# Side-chain changes in a minibinder against a carboxymuconolactone decarboxylase

A leucine on a helix of the target, a carboxymuconolactone decarboxylase from Bacillales, lies between two kinds of surface. Glutamates cluster on one side of it, and a methionine and a phenylalanine form a nonpolar patch on the other. A 78-residue minibinder is modelled across this site.

Target sequence: MNMNDINQIYQNLFGFIPAPTEARHEVTLQVRPEELELHEMFRKNSMESKYIPEKYVQIMLFGMLLMLAAPGAKVHLIASRRAGASWDELFDVAKLAFLFKGLSAFNFGMSLIKEVMESEKNNN

Starting binder sequence: SDEEDELFEELADAQRDVVDASEKSEEAKAAARRFADAIAEKKDKKLLSSVGMLVSMVADGASDEQLDRLQRALSRLQ

Computed backbone of the complex, before any changes:
Amino acid sequence: MNMNDINQIYQNLFGFIPAPTEARHEVTLQVRPEELELHEMFRKNSMESKYIPEKYVQIMLFGMLLMLAAPGAKVHLIASRRAGASWDELFDVAKLAFLFKGLSAFNFGMSLIKEVMESEKNNN
Amino acid sequence: SDEEDELFEELADAQRDVVDASEKSEEAKAAARRFADAIAEKKDKKLLSSVGMLVSMVADGASDEQLDRLQRALSRLQ
């Protein structure tokens, strides 16, 4: 697998290559190139399920990352939308984060949803 | 040393056996096999911390004996 193949994974999921991903690739290639393909295939293989359709994998990742307050929540929100997730589905996932983590996780989810809603309007 | 070099080769062989038993995609198995080959070629202890990632990805078809062999080979190098 070459870098074009690796980059295509992210293009398919998000429509772009996130800046943290580019940084990870650059540093890994410089410091430990032997591990890059293994890291990428482990990530890809972990996210692909023969039981759970991609839409629901991405929705669950959005919810998990809200619980962690992780910046990656936004790119998985985007991937959820690209896989056909509705705003009602994503709102309800944020409500699960509210129930189990609290208002700050919900507010983070609402701010990200607002950002992506605005981005989708501007692209139309 | 010659002893360490043999341990790296043994670890690479144990990993290859685990990969060969896996029913994961050809792409996943190929990536894991290239990592196992790098263990034998580079003989670099810095790679050992990623052996667990290989096992997590492709151990689905491995027998308990194959996993035990891999664990013992890994522990000898640590």
């Amino acid at each position: 697998m070459n870098m074009n193949d690796i980059n295509q994974i992210y293009q398919n999921l998000f429509g772009f290559i996130p800046a943290p991903t580019e940084a990870r690739h650059e540093v890994t290639l410089q410091v430990r190139p032997e591990e890059l393909e293994l890291h990428e295939m482990f990530r890809k293989n972990s996210m692909e399920s023969k039981y759970i359709p991609e839409k629901y994998v991405q929705i669950m990742l959005f919810g998990m990352l809200l619980m962690l307050a992780a910046p990656g929540a936004k790119v998985h929100l985007i991937a959820s939308r690209r896989a056909g997730a509705s705003w009602d589905e994503l709102f309800d996932v944020a409500k699960l984060a509210f129930l189990f983590k609290g208002l700050s996780a919900f507010n983070f989810g609402m701010s990200l949803i607002k950002e992506v809603m605005e981005s989708e309007k501007n692209n139309n | 040393s010659d002893e360490e070099d043999e341990l790296f080769e043994e670890l690479a062989d144990a990993q290859r056996d685990v990969v060969d038993a896996s029913e994961k995609s050809e792409e996943a198995k190929a990536a894991a096999r290239r990592f196992a080959d790098a263990i034998a070629e580079k003989k670099d202890k810095k790679l050992l911390s990623s052996v667990g990632m290989l096992v997590s990805m492709v151990a689905d078809g491995a027998s308990d004996e194959q996993l035990d062999r891999l664990q013992r080979a890994l522990s000898r190098l640590q």

In the starting design, F35 on binder helix 2 and M53 and L54 on helix 3 surround this leucine, target L38. Binder R34 and K42 form salt bridges with target E37 and E34, respectively, while binder M57 lies against target M41, F42 and N45.

All structures and effects on binding described here come from computation, not from experiment. Each candidate is made from the best design so far, called the reference, and compared with it.

## Candidate 1: F35L + A38L

Both changes fall on binder helix 2, where F35 rests on target L38 and A38 on target E34. The modelled interface deteriorates, and the starting design remains the reference. No reliable pose emerges, so the new contacts are unknown. Leucine may cover target L38 less well than the aromatic ring does, or it may be too bulky for the alanine's place.

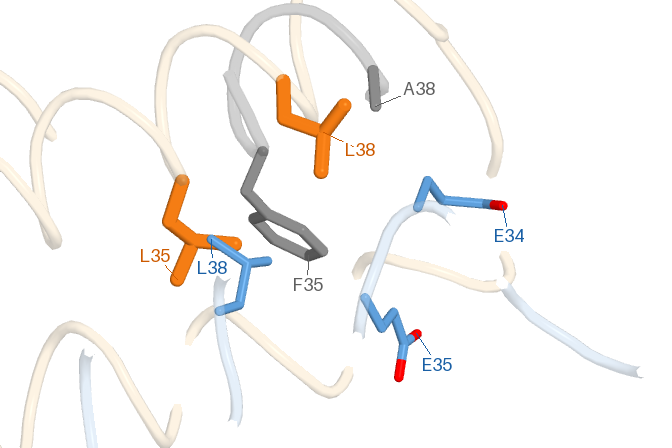
F35L + A38L near target E34, E35 and L38, with old side chains in gray, new ones in orange and target residues in blue. In every panel, a dashed line is a polar contact in that particular model; the description keeps to bonds found in a majority of the models.

## Candidate 2: A38S + K42I

Binder A38 and K42 both touch target E34, the lysine through a salt bridge as well as packing. Replacing them is computed to be unfavorable, and neither change is kept. The binder's placement is uncertain, but isoleucine cannot pair with a carboxylate, which makes the missing positive charge a plausible cause.

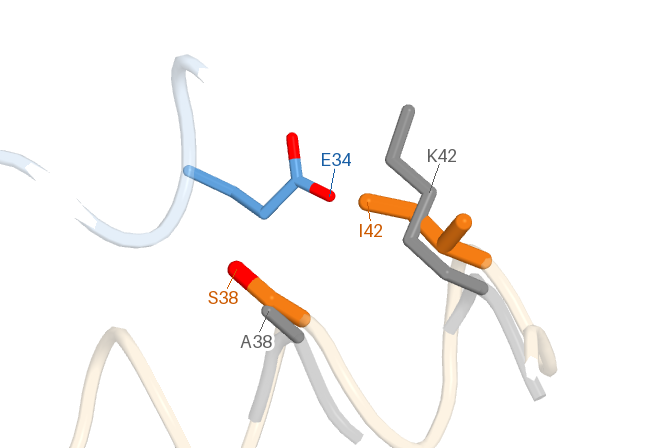
A38S + K42I beside target E34.

## Candidate 3: K46R + M57L

On binder helix 3, K46 lies against target R32 and shares a backbone hydrogen bond with it, while M57 contacts target M41, F42 and N45. The modelled interaction gets stronger, and this candidate becomes the reference.

R46 keeps the lysine's contacts, although its charge sits near the like charge of target R32. L57 touches target M41 and N45. The contacts do not explain the gain, though leucine, being less flexible than methionine, may lose less freedom on packing.

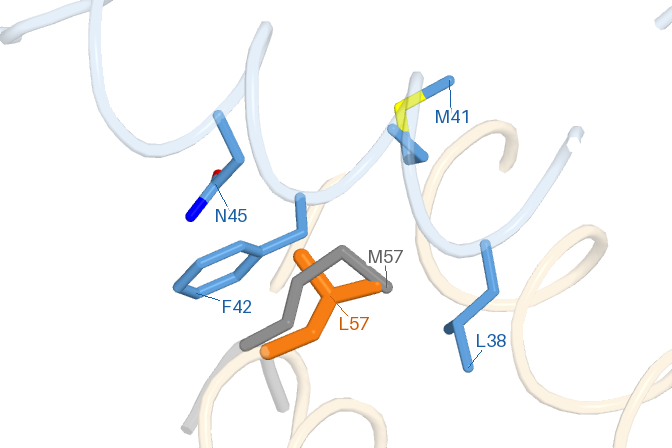
M57L among target L38, M41, F42 and N45.

## Candidate 4: L47P + L57M

In the reference, binder L47 packs against target R32, E34 and E35, and L57 against target M41 and N45. The modelled interface deteriorates sharply, so the pair is dropped. There is no dependable pose to inspect. Proline lacks a backbone amide hydrogen and could distort helix 3 while removing the leucine's packing, and the return to methionine may add to the cost.

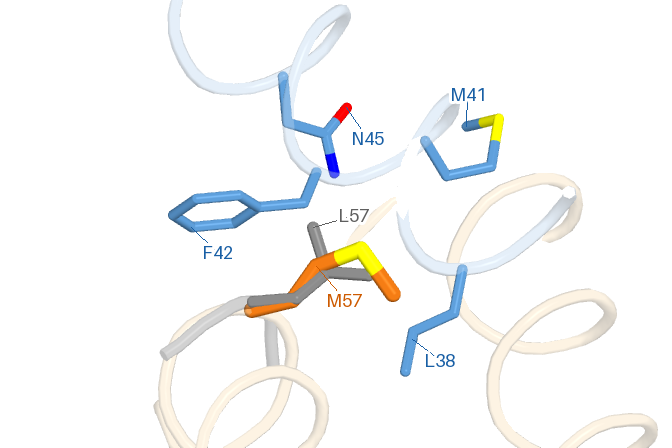
L57M with target L38, M41, F42 and N45.

## Candidate 5: A28F + S75D

Binder A28, on helix 2, touches target M41, whereas S75, on helix 4, has no persistent target contact. The modelled interaction is essentially unchanged, and the reference stays. F28 reaches target M41, K44 and N45, binder K24 gains a hydrogen bond to target N45, and D75 remains outside the interface. Extra contact at this edge of the site apparently brings little net benefit.

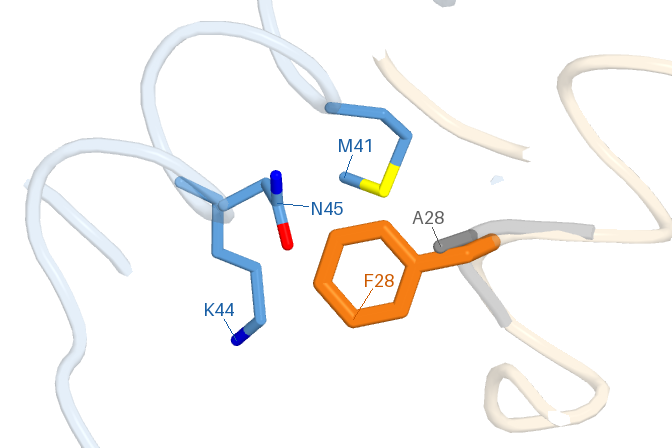
A28F next to target M41, K44 and N45.

## Candidate 6: A28V + M53L

These changes replace binder A28, against target M41, and M53, against target L38, H39 and F42. The result is computed to be about neutral, and neither is carried forward. V28 and L53 meet the same target residues as their predecessors, which suggests that both positions tolerate a modest change in nonpolar shape.

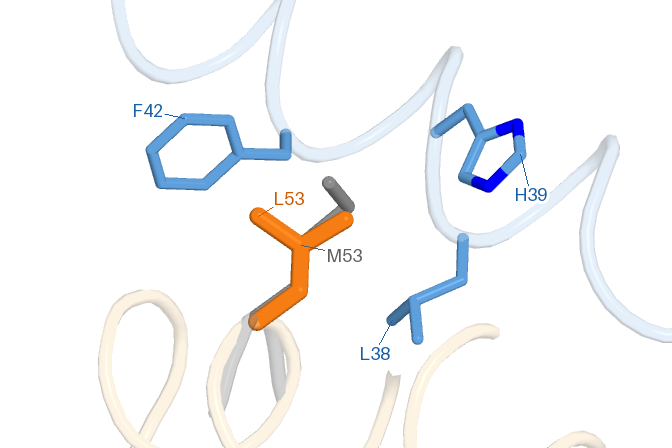
M53L facing target L38, H39 and F42.

## Candidate 7: R34K + L57V

Binder R34 forms the salt bridge to target E37, and L57 rests on target M41 and N45. With both side chains shortened, the modelled interaction gets weaker and the reference is retained. The complex cannot be modelled with confidence. Lysine preserves the charge but not arginine's broad hydrogen-bonding group, and valine may fall short of the surface that leucine reaches.

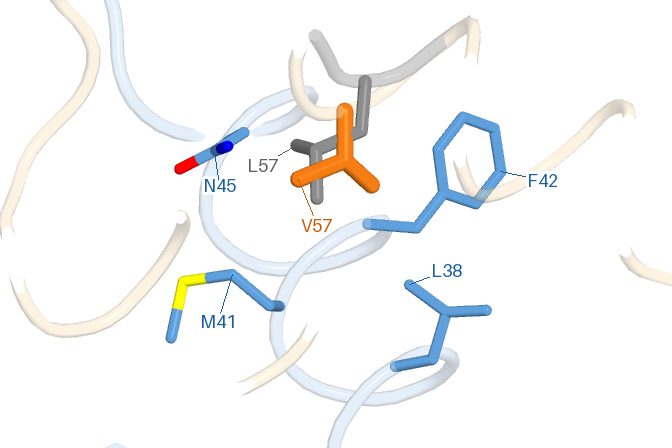
L57V near target L38, M41, F42 and N45.

## Candidate 8: R34L + R46Y

This candidate replaces two binder arginines: R34, paired with target E37, and R46, which has packing and a backbone hydrogen bond with target R32. The combination is computed to be unfavorable and is set aside. No trustworthy pose is available. Leucine cannot form the salt bridge, a likely cost, and the tyrosine's effect cannot be separated from it.

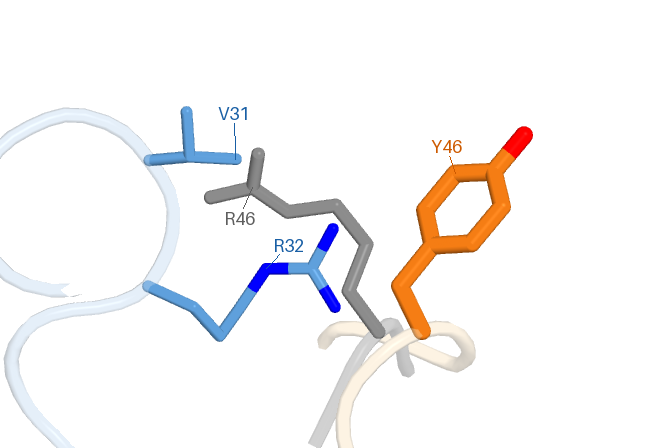
R46Y beside target V31 and R32.

## Candidate 9: A28W + L57W

Tryptophan replaces binder A28 and L57, which both touch target M41, with L57 also meeting target N45. The modelled interface deteriorates, leaving the reference in place. The prediction does not settle on a binding arrangement. Two large indole rings directed at the same methionine may crowd each other or hold the helices away from the target.

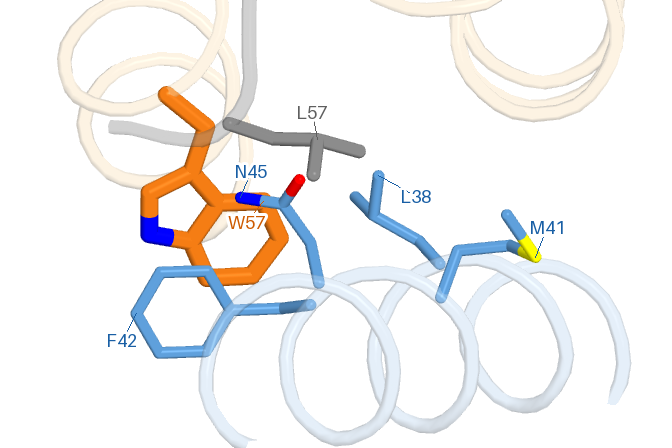
L57W with target L38, M41, F42 and N45.

## Candidate 10: S49G + M53I

On binder helix 3, S49 makes no lasting contact with the target, while M53, one turn along, sits against target L38, H39 and F42. The modelled interface improves greatly, and both changes enter the reference.

I53 has the same partners as the methionine, and G49 has no regular partner on the target. Nearby, binder S50 gains a hydrogen bond to target H39, while binder E27 loses its contact with target M1. The compact, branched isoleucine, the removal of the serine side chain, or both may let helix 3 seat so that S50 reaches the histidine.

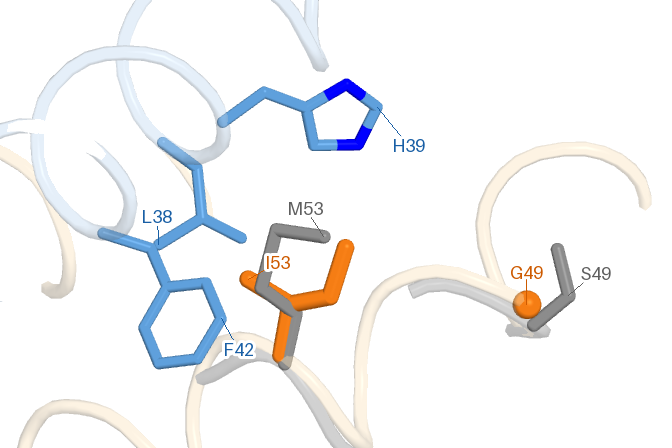
S49G + M53I with target L38, H39 and F42.

## Candidate 11: A28V + S56A

Binder A28 touches target M41, and S56, on helix 3, lies against target F42. The pair of changes is computed to be favorable and is carried into the reference.

V28 and A56 keep those same partners. Alanine favors a helix more than serine does and offers the phenyl ring a nonpolar surface, which could explain the gain. A28V brought no clear benefit in candidate 6, but its companion change and background differed there, so the credit cannot go to S56A alone.

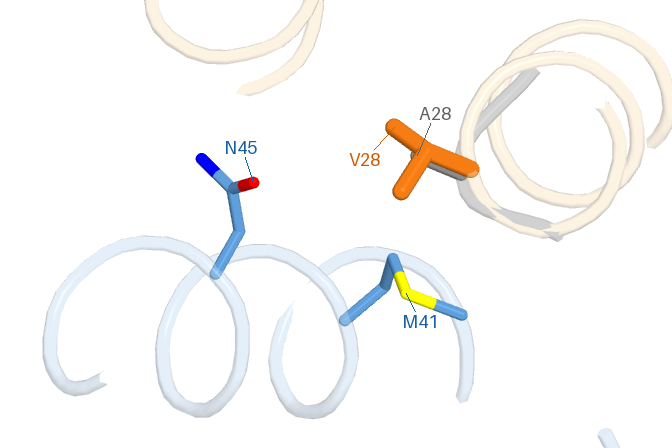
A28V near target M41 and N45.

## Candidate 12: A59G + G61A

Binder A59 and G61 lie in the loop after helix 3, and neither engages the target consistently. Swapping their identities leaves the modelled interface about as it was, and the reference stands. The new residues also stay out of the interface, so moving a methyl group within this loop probably matters little to it.

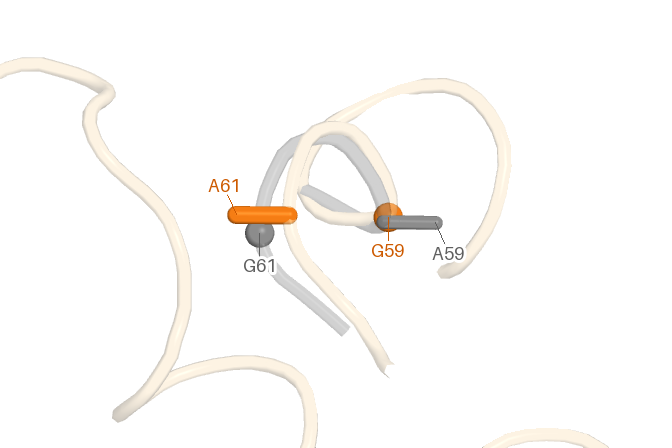
A59G + G61A in the binder, with no target residue close enough to draw.

## Candidate 13: Q15L + G61A

Neither Q15, on binder helix 1, nor the loop residue G61 has a stable partner on the target. The modelled interaction gets neither stronger nor weaker, and the changes are not adopted. L15 and A61 gain no such partner, and added nonpolar surface presumably offers little where it does not meet the target.

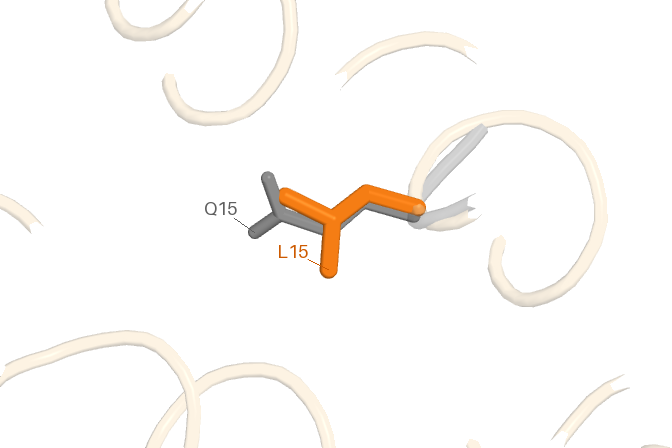
Q15L in the binder, with no target residue within drawing range.

## Candidate 14: L7Q + L70V

Binder L7, on helix 1, and L70, on helix 4, both lie outside the contact surface. No appreciable difference is computed, so the reference is kept. Q7 and V70 likewise make no sustained target contact. This probably accounts for the result, which does not show whether the binder's own stability is affected.

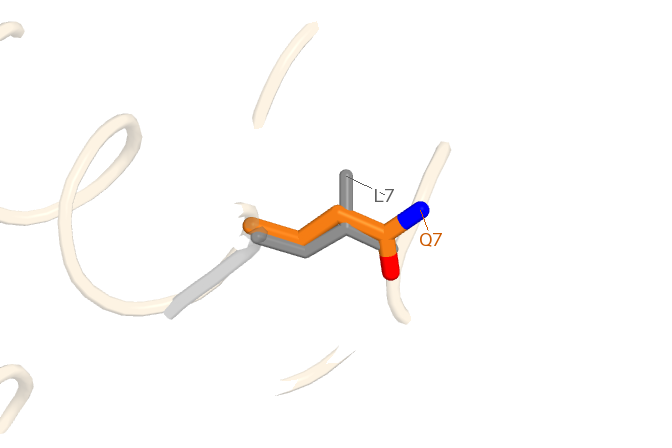
L7Q in the binder, too far from the target for any of its residues to appear.

## Candidate 15: R34D + L47R

Binder R34 pairs with target E37, and L47 lies across target R32, E34 and E35. The modelled interaction gets much weaker, and the candidate is discarded. Its pose is unresolved. Aspartate would set a negative charge opposite target E37, turning attraction into repulsion. Arginine at binder position 47 might pair with the nearby glutamates, but it would also give up leucine's packing and approach target R32.

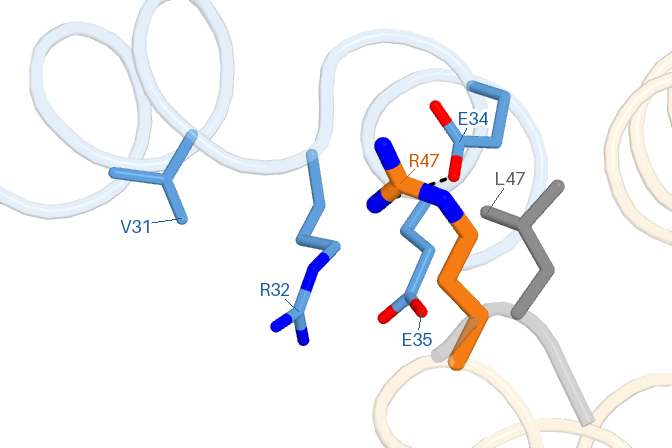
L47R among target V31, R32, E34 and E35.

## Candidate 16: V28M + L57M

In the current reference, binder V28 touches target M41, and L57 contacts target M41, F42 and N45. Methionine at both positions is computed to be strongly unfavorable, and the reference holds.

M28 reaches target M41 and N45, while M57 meets target L38, M41 and F42 and no longer touches N45. The patch is still covered, so the contacts alone do not explain so large a loss. Two long, flexible side chains may fit around target M41 less snugly than the branched pair.

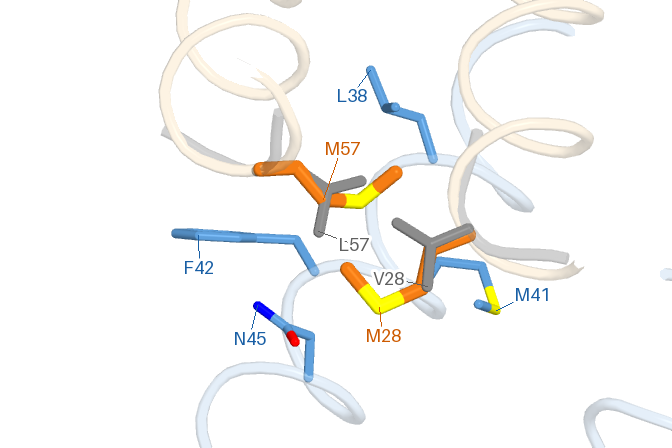
V28M + L57M around target L38, M41, F42 and N45.

## Candidate 17: R34K + R46S

Binder R34 supplies the salt bridge to target E37, and R46 both leans on target R32 and shares a backbone hydrogen bond with it. The modelled interface deteriorates markedly, so both arginines stay.

K34 preserves the salt bridge and packs against target E37. S46 keeps the backbone hydrogen bond but loses the packing against target R32. That loss suggests a need for a long side chain at binder position 46, although lysine may also be an imperfect substitute at position 34.

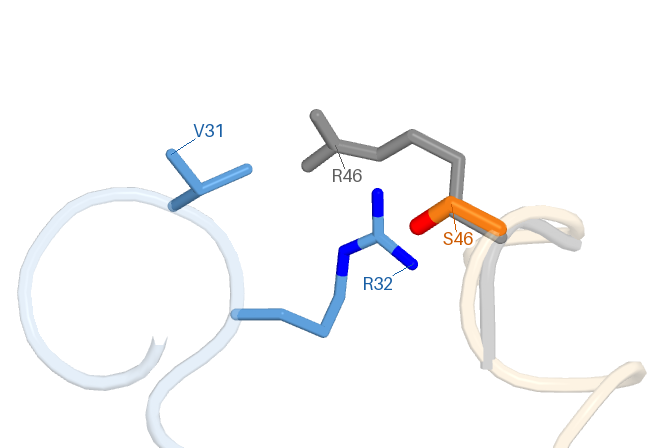
R46S next to target V31 and R32.

## Candidate 18: F35M + R46K

Methionine replaces binder F35, which covers target L38, and R46, beside target R32, reverts to lysine. The modelled interaction gets far weaker, and neither change is retained.

M35 spreads over target E34, E35 and L38. K46 keeps the packing and backbone hydrogen bond with target R32, without the close approach of like charges. Elsewhere, binder S50 and I53 lose their contacts with target H39, and binder L54 loses target L38. The phenyl ring may therefore help to position helix 3, though a contribution from R46K cannot be excluded.

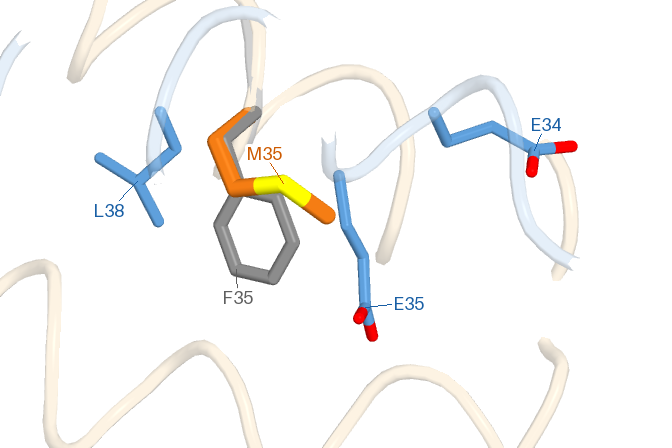
F35M with target E34, E35 and L38.

## Candidate 19: F35E + L57Q

Polar side chains replace binder F35, on target L38, and L57, on target M41, F42 and N45. This pair is computed to be highly unfavorable, and the reference is unchanged. No credible pose is obtained. Glutamate would bring a negative charge against a leucine flanked by acidic residues, and glutamine would put an amide on a largely nonpolar patch, so either could be responsible.

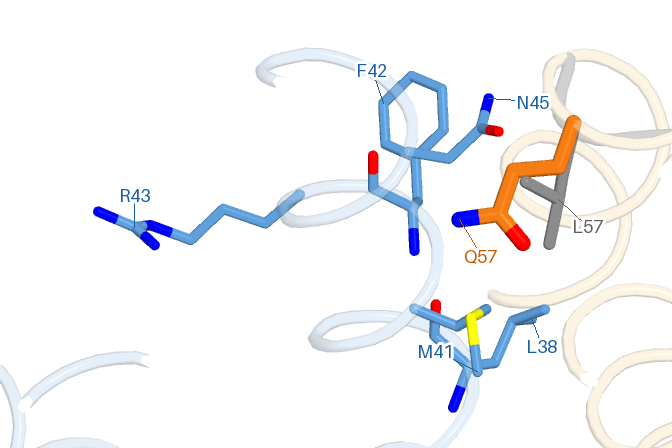
L57Q, laid onto the earlier design's pose, with target L38, M41, F42, R43 and N45.

## The resulting design

The best design overall is candidate 11, which carries A28V + K46R + S49G + M53I + S56A + M57L. Its interface is predicted with confidence and is computed to be far more favorable than that of the starting design.

Final binder sequence: SDEEDELFEELADAQRDVVDASEKSEEVKAAARRFADAIAEKKDKRLLGSVGILVALVADGASDEQLDRLQRALSRLQ

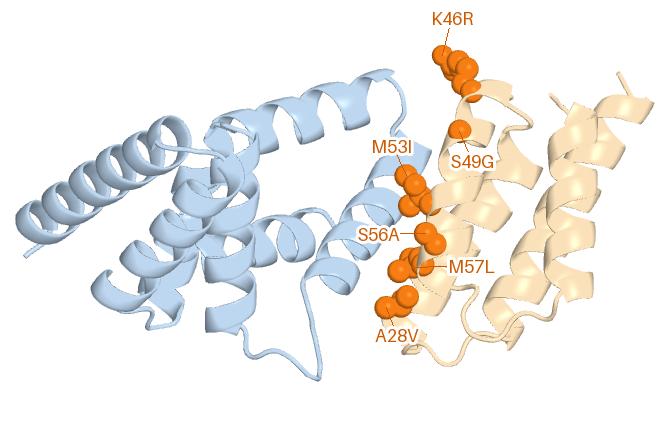
The whole final complex, with the target in pale blue, the binder in pale orange and the side chains that differ from the start as orange spheres.

## What this target wants from a binder

The predictions favor a nonpolar center, presented by binder helices 2 and 3, over target L38, M41 and F42. Because every candidate combines two changes, the preferences at single positions are inferences. Binder F35 and L54 cover target L38, and isoleucine at position 53, together with glycine at 49, suits the surface formed by target L38, H39 and F42. Leucine is favored at binder position 57 and alanine at 56. Position 28 holds valine but appears more permissive.

Around this center, the predictions favor polar partners matched to the target: binder R34 for target E37, binder K42 for target E34, and binder S50 for hydrogen bonds to target E35 and H39. Beside target R32, they favor binder L47 and the long side chain of R46, despite its like charge. A small alanine remains at binder position 38, against target E34.

The computed outcomes argue against removing or reversing the positive charges that face the glutamates, replacing the ring of binder F35, or placing proline or arginine at position 47. They also disfavor the combinations that make position 57 shorter, bulkier, more flexible or polar. The changes tried in helix 1, helix 4 and the loop after helix 3 offer no predicted gain, whereas every improvement includes a compact nonpolar side chain on the face of helix 3 that meets the target.